# Side-chain changes in a minibinder against a phytoene/squalene synthase family protein

The target is a phytoene/squalene synthase family protein from Xanthomonadaceae, represented by this sequence: MSESPEAQSFIEAWQRSLPEWRIARVFVPEPQRALAEQWFALFAALTEMAGLEPTPAAAKLAWWQEELRAWGKGARRHPLGQGLARNALPWDALAATLPAMLNPADDAGLQQLAAALADIEQALFAENTEGRGRLYHDLLLILGQTPPKATGGTRPRRVLSALARARQQRGGALSAWQTLCCSWQAARAGNTP

The starting design is a 63-residue minibinder: SEELSSEEVERAIRAARRERKRLMRLADAAEDDSEEDAKYKRIFKRSLVAYEPAFKRALRARL

Structure prediction before any mutation:
Amino acid sequence: MSESPEAQSFIEAWQRSLPEWRIARVFVPEPQRALAEQWFALFAALTEMAGLEPTPAAAKLAWWQEELRAWGKGARRHPLGQGLARNALPWDALAATLPAMLNPADDAGLQQLAAALADIEQALFAENTEGRGRLYHDLLLILGQTPPKATGGTRPRRVLSALARARQQRGGALSAWQTLCCSWQAARAGNTP
Amino acid sequence: SEELSSEEVERAIRAARRERKRLMRLADAAEDDSEEDAKYKRIFKRSLVAYEPAFKRALRARL
């Protein structure tokens, strides 16, 4: 099953914002790769609302809450829904927790959002790995905060998380070798207590 | 945009070779807990070698 041109457009937009993924993706198991890229394109679309002015941010939040609730009922209008909404995943819980992206002072809300995202990733990638702390870490990075050290997460998430943290620490893009090293080390199961 | 001197380019190439060797030793020292980890270590090592020519070309393009 191939992605629609519209879905591919969202995937490409995300990959332009994280060009290191072209190199790092080799550390995501091949059967998971297409699904991970669709999911991370969605993750980027959901989290970009945090960078918008309040009125457009609220509109985007309301739109995504409606869309994700529709996915929970088997309806899908957004192009990414064709690949992602085919699974029985807790889209309603994600929709309910999503407002925390616009209220970062609500730490309990951010923890609930992180848990909802981690539950979806655990199911999508078929990995029984605690992921809440890793998602919380990544949400704090997106919100411009200094996150605590994180553990756990599925292999695709650990790779994405390592790239995001490395880029923040360096203040910019990574070399090919920096990308290879940090993504390989993040993917190794032995360093994830 | 800015040109580098030949000495700066050669210094950068030597530093890059040292880094590749360091990363190769890091991979050789890593313990593999599974066949999947061993597979991705092989991919890492192969990728380090494969990216060296492109890295040298990018440095020389600043000459």

The site is mostly helical. Target residues Ile23, Val26, Phe27, Ala176, Trp177, Leu180, Cys181 and Trp184 form a hydrophobic surface, and Arg155, Arg188 and Asn191 form a polar, positively charged edge. The binder lays two helices across this surface, with their connecting loop near Arg188.

All structures and outcomes are computational predictions, and none has been confirmed by experiment. Each candidate makes one change to the template, the best design so far, and is compared with it.

## Y40D

Following Y40D, the complex with the target is predicted to be more stable. In the starting design, Tyr40 on the binder's second helix rests against target Phe27. Asp40 instead forms a salt bridge with target Arg155 and a hydrogen bond to Asn191.

Its neighbours on the binder also shift: Glu36 meets target Asn191, Asp37 pairs with Arg188 and hydrogen-bonds to Asn191, and Lys41 leaves Trp184. A short acidic side chain appears to suit this basic edge better than an aromatic ring. Y40D enters the template.

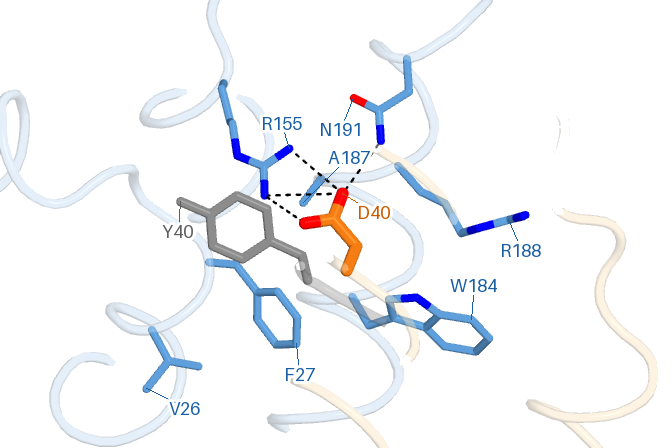
Y40D, with the old side chain in gray, the new one in orange and target residues, including Phe27, Arg155 and Asn191, in blue. In every panel, a dashed line is a polar contact in that particular model; the discussion ignores those that don't recur across predictions.

## F44Y

Relative to the template, F44Y makes the modelled interaction neither stronger nor weaker. Phe44, on the binder's second helix, sits among target Phe27, Leu180, Cys181 and Trp184, and tyrosine keeps all these partners. The shared ring presumably does the work.

Nearby polar contacts rearrange without net benefit. For example, binder Glu36 gains a salt bridge to target Arg155, while binder Asp37 loses its bridge to Arg188. The template keeps Phe44.

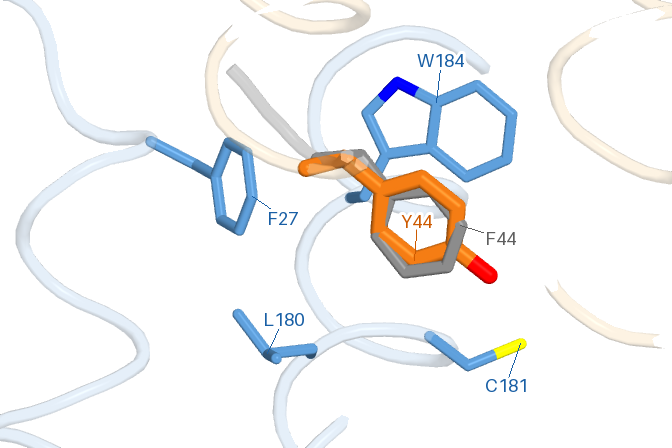
F44Y beside target Phe27, Leu180, Cys181 and Trp184.

## E31D

Given E31D, the binder is expected to bind the target about as well as before. Glu31 lies in the binder's loop and hydrogen-bonds to target Arg188 through its backbone, as does Asp31. A main-chain bond need not depend on side-chain length, which probably explains the tolerance. Glu31 stays.

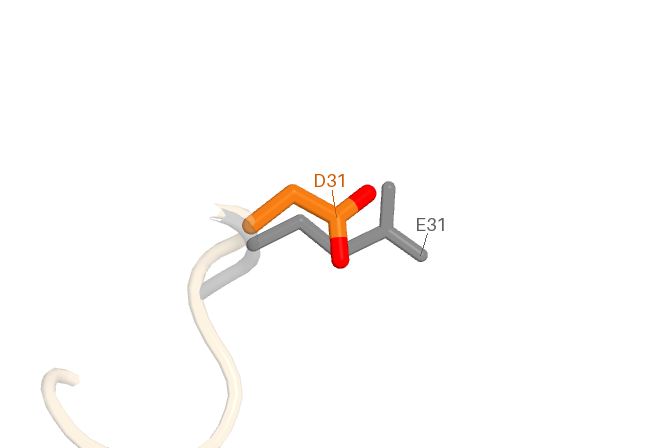
E31D, with no target residue close enough to be drawn.

## E36Y

In brief, the prediction for E36Y is far worse. Glu36, near the start of the binder's second helix, lies against target Asn191 in the template. With tyrosine there, the binder cannot be placed reliably on the target, so no new contacts can be described. The loss of a negative charge near target Arg155 and Arg188 is one plausible cause, and the bulk of the ring may add to it. The change is dropped.

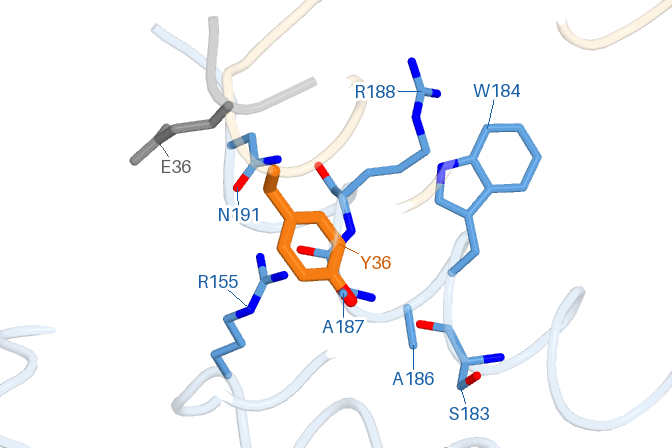
E36Y laid onto the template's pose, with target residues including Arg155, Trp184, Arg188 and Asn191.

## D32L

The D32L variant, set against the template, is predicted to be a much weaker binder. Asp32 in the binder's loop only grazes target Arg188, yet the leucine candidate has no dependable binding arrangement. So slight a contact does not explain so large a loss. Aspartate may help shape the loop or complement the positive charge nearby. The template retains Asp32.

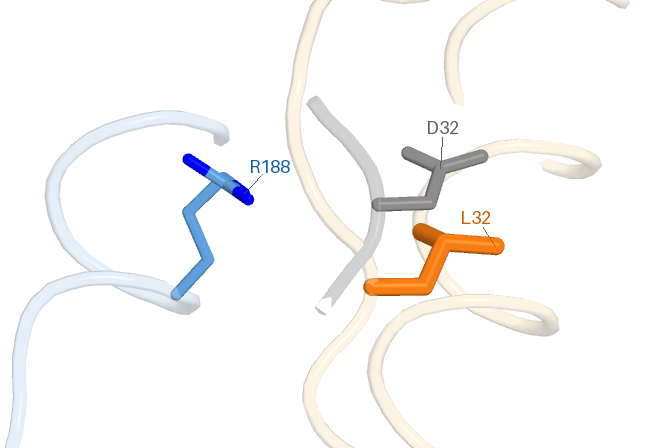
D32L beside target Arg188.

## E36L

Following E36L, the modelled complex is far less stable. Leucine replaces the binder glutamate that touches target Asn191, and the binder's position on the target again becomes uncertain. Since an aliphatic and an aromatic replacement both fare badly, the loss of the acidic group is a likelier cause than ring size alone. Glu36 remains.

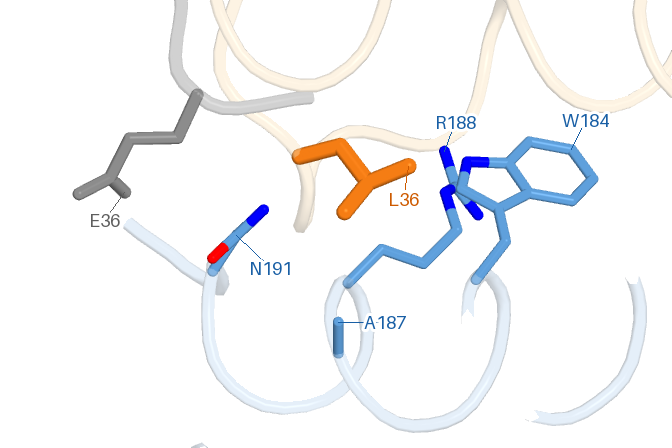
E36L superimposed on the template's pose, with target Trp184, Ala187, Arg188 and Asn191.

## D33R

Relative to the template, D33R makes the predicted interaction much stronger. Asp33 in the binder's loop has no consistent contact with the target. Arg33 hydrogen-bonds to the backbone of target Arg188, and it both hydrogen-bonds to and lies against target Thr192.

The change also brings a positive charge close to that of Arg188. The reach and hydrogen-bond donors of arginine apparently outweigh any repulsion, so the net charge of a patch is an incomplete guide to what suits it. D33R joins Y40D in the template.

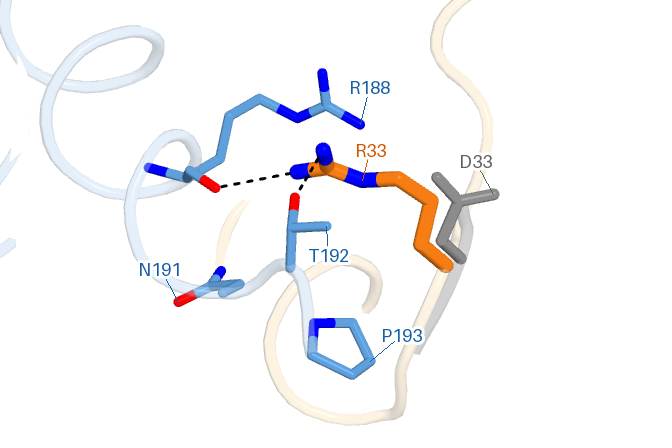
D33R with target Arg188, Asn191, Thr192 and Pro193.

## S47A

If the binder is given S47A, its expected binding is essentially unchanged. Ser47 on the second helix touches target Leu180, and Ala47 does the same. The serine hydroxyl makes no hydrogen bond to the target, which may be why its removal has little effect. The template keeps Ser47.

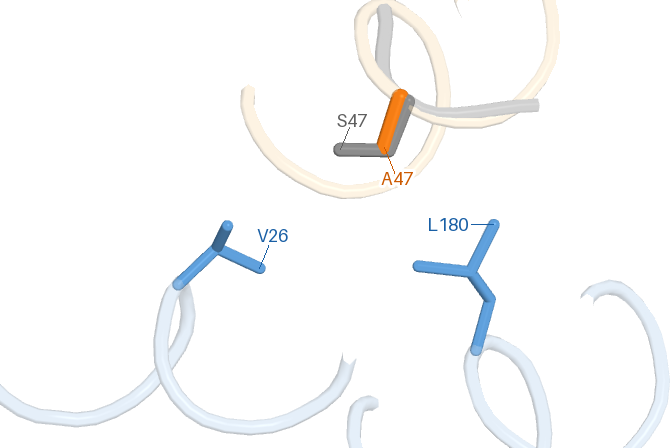
S47A beside target Val26 and Leu180.

## L26Y

In a word, the computed effect of L26Y is neutral. Leu26 on the binder's first helix leans on target Trp184. Tyr26 preserves that contact and adds a hydrogen bond to target Gln185. Elsewhere, binder Ala27 gains contact with Trp184, while binder Tyr51 loses target Ile23. The new bond brings no net gain, perhaps because it competes with water or is offset by the lost packing. Leu26 stays.

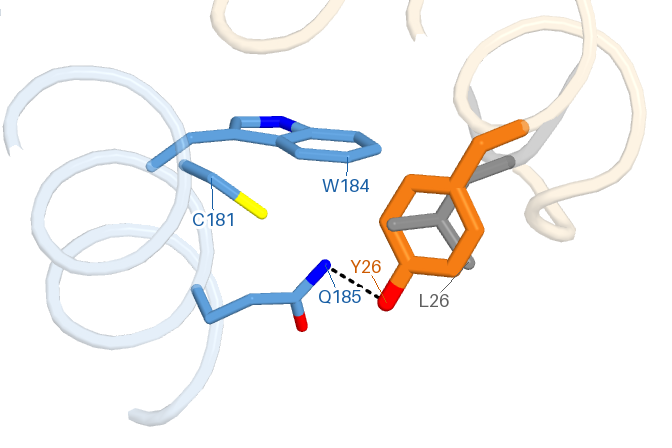
L26Y with target Cys181, Trp184 and Gln185.

## Y51L

Set against the template, the Y51L variant is a stronger binder in the prediction. Tyr51 on the binder's second helix contacts target Ile23 and Ala176. Leu51 keeps Ala176 and exchanges Ile23 for Trp177, while binder Leu48 loses its own contact with Trp177.

The smaller, branched side chain may fit the nonpolar surface around Ala176 and Trp177 better than a long, hydroxyl-tipped ring. Y51L is carried forward with Y40D and D33R.

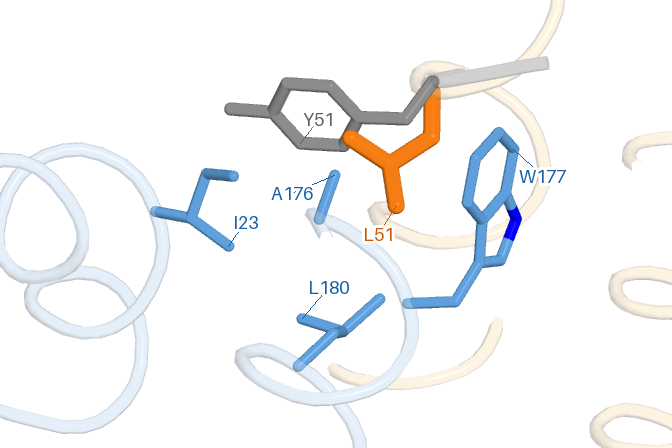
Y51L among target Ile23, Ala176, Trp177 and Leu180.

## E36D

Following E36D, the complex is predicted to be about equally stable. Binder Asp36 lies against target Asn191, just as Glu36 does. Shortening this side chain is tolerated, whereas tyrosine and leucine are not tolerated in an earlier template. This supports the inference that the carboxylate matters more here than its exact reach. The template keeps Glu36.

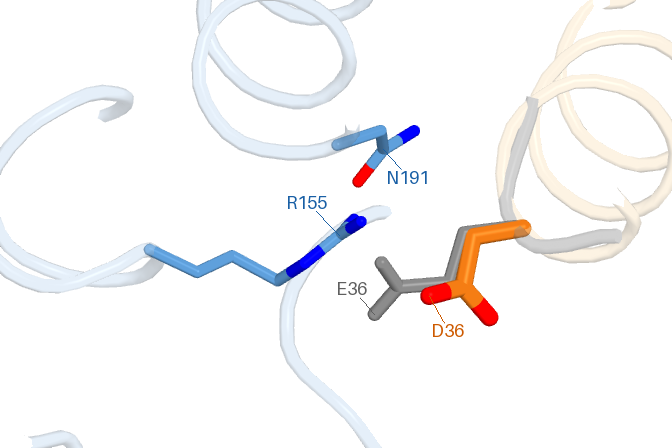
E36D beside target Arg155 and Asn191.

## A30T

Relative to the template, A30T leaves the computed interaction about as strong as it was. Ala30 in the binder's loop touches target Trp184, and Thr30 reaches Arg188 as well. Binder Arg33 also gains packing against target Arg188 and Pro193, as does binder Asp37 against Arg188. These added contacts yield no clear benefit, and the change is not adopted.

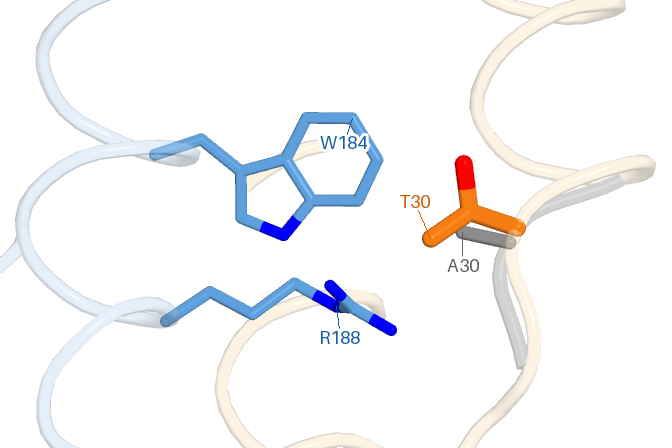
A30T with target Trp184 and Arg188.

## L26F

With L26F, the binder is expected to hold the target much as the template does. Binder Leu26 meets only target Trp184, whereas Phe26 spreads across Cys181, Trp184 and Gln185. Binder Ala27 and Lys41 also come into contact with Trp184. Neither aromatic replacement improves on leucine, which suggests that it already supplies the useful packing at this position. Leu26 is retained.

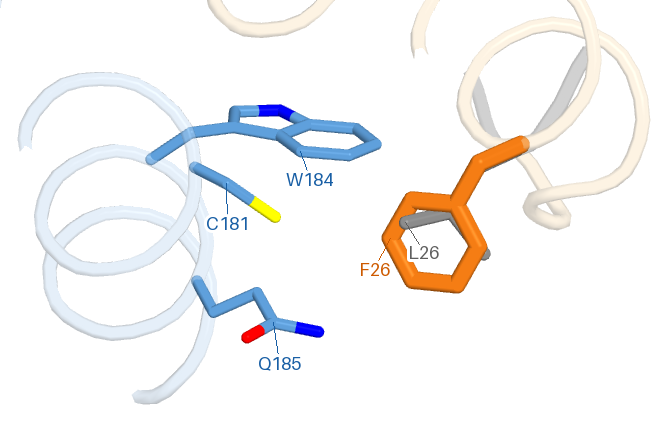
L26F beside target Cys181, Trp184 and Gln185.

## L48G

Put briefly, L48G is predicted to be far worse. In the current template, Leu48 on the binder's second helix presses against target Leu180. The glycine candidate gives no trustworthy placement on the target. Glycine removes the hydrophobic side chain and also tends to destabilize helices, so the loss could arise at the interface, in the binder's fold or in both. Leu48 stays.

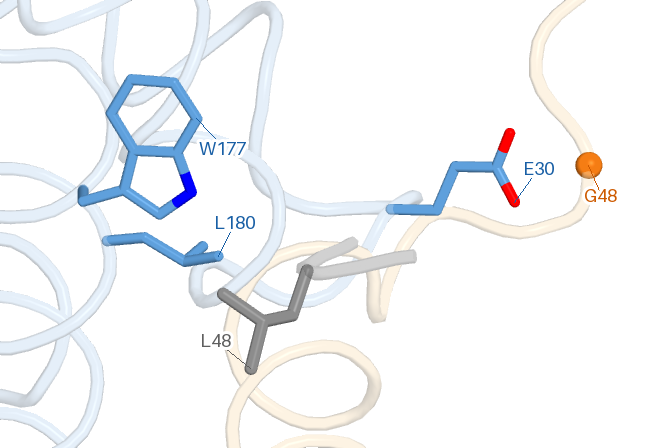
L48G laid onto the template's pose, with target Glu30, Trp177 and Leu180.

## D40E

The D40E variant, compared with the template, is modelled as a much weaker binder. Like Asp40, binder Glu40 forms a salt bridge with target Arg155 and a hydrogen bond to Asn191, and it additionally touches Ala187. Across the interface, target Trp177 gains contact with binder Arg20 and Leu48 but loses binder Phe55.

These contacts do not account for the size of the loss. The extra methylene group may force the binder to shift in order to keep the same polar partners. The template keeps Asp40.

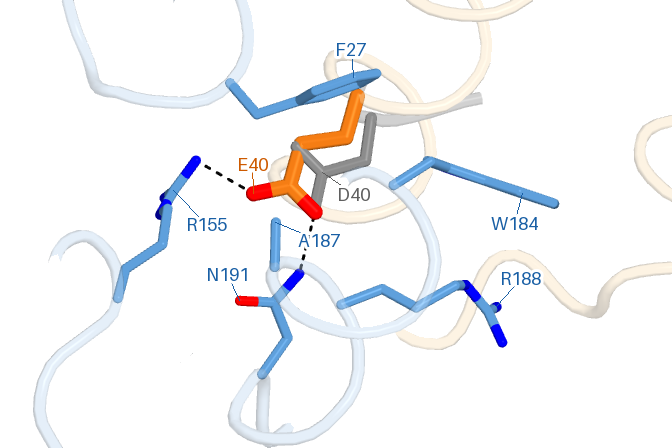
D40E with target residues including Arg155, Ala187 and Asn191.

## A30S

Following A30S, the predicted stability of the complex is about the same. Binder Ser30 touches target Trp184 as Ala30 does, and its hydroxyl gains no bond to the target. Together with the threonine result, this suggests that the position accepts several small side chains. Ala30 remains.

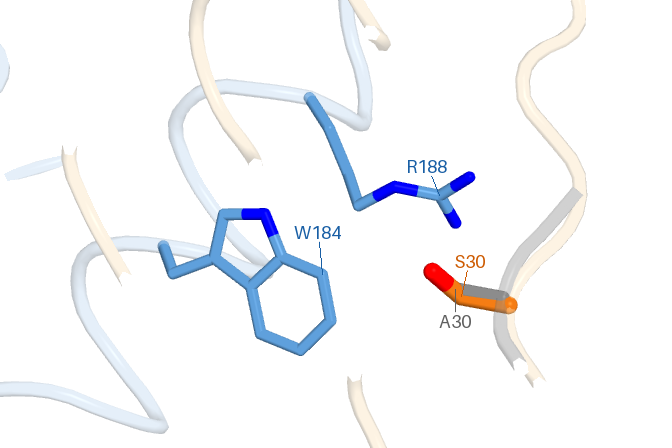
A30S beside target Trp184 and Arg188.

## D33R+Y40D+Y51L

The best design in the series carries D33R+Y40D+Y51L. It is predicted to bind far better than the starting design, and its interface is modelled with confidence.

Its sequence is: SEELSSEEVERAIRAARRERKRLMRLADAAEDRSEEDAKDKRIFKRSLVALEPAFKRALRARL

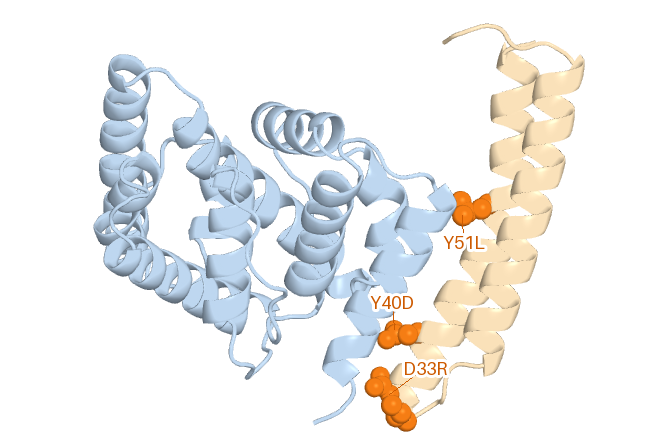
The whole final complex, with the target in pale blue, the binder in pale orange and the side chains of D33R+Y40D+Y51L as orange spheres.

## What the target wants from a binder

On the hydrophobic surface, the predictions favor well-fitted nonpolar side chains. An aromatic ring at binder position 44 sits among target Phe27, Leu180, Cys181 and Trp184. Binder Leu48 covers target Leu180, and leucine is preferred to tyrosine at position 51, beside target Ala176 and Trp177. Binder Ala16, Glu19, Leu23 and Phe55 also surround Trp177, and Ile43 meets target Val26 and Phe27, although no candidate tests these positions.

At the polar edge, the predictions favor aspartate at binder position 40, facing target Arg155 and Asn191, with either acidic residue at position 36. The untested binder Asp37 extends this network to target Arg188. In the binder's loop, they favor keeping Asp32 and placing arginine at position 33, where it reaches target Thr192 and the Arg188 backbone.

Binder positions 26, 30, 31 and 47 tolerate the replacements tried, with no computed gain even where contacts are added. The predictions argue against tyrosine or leucine at position 36, leucine at 32, glycine at 48 and the longer glutamate at 40.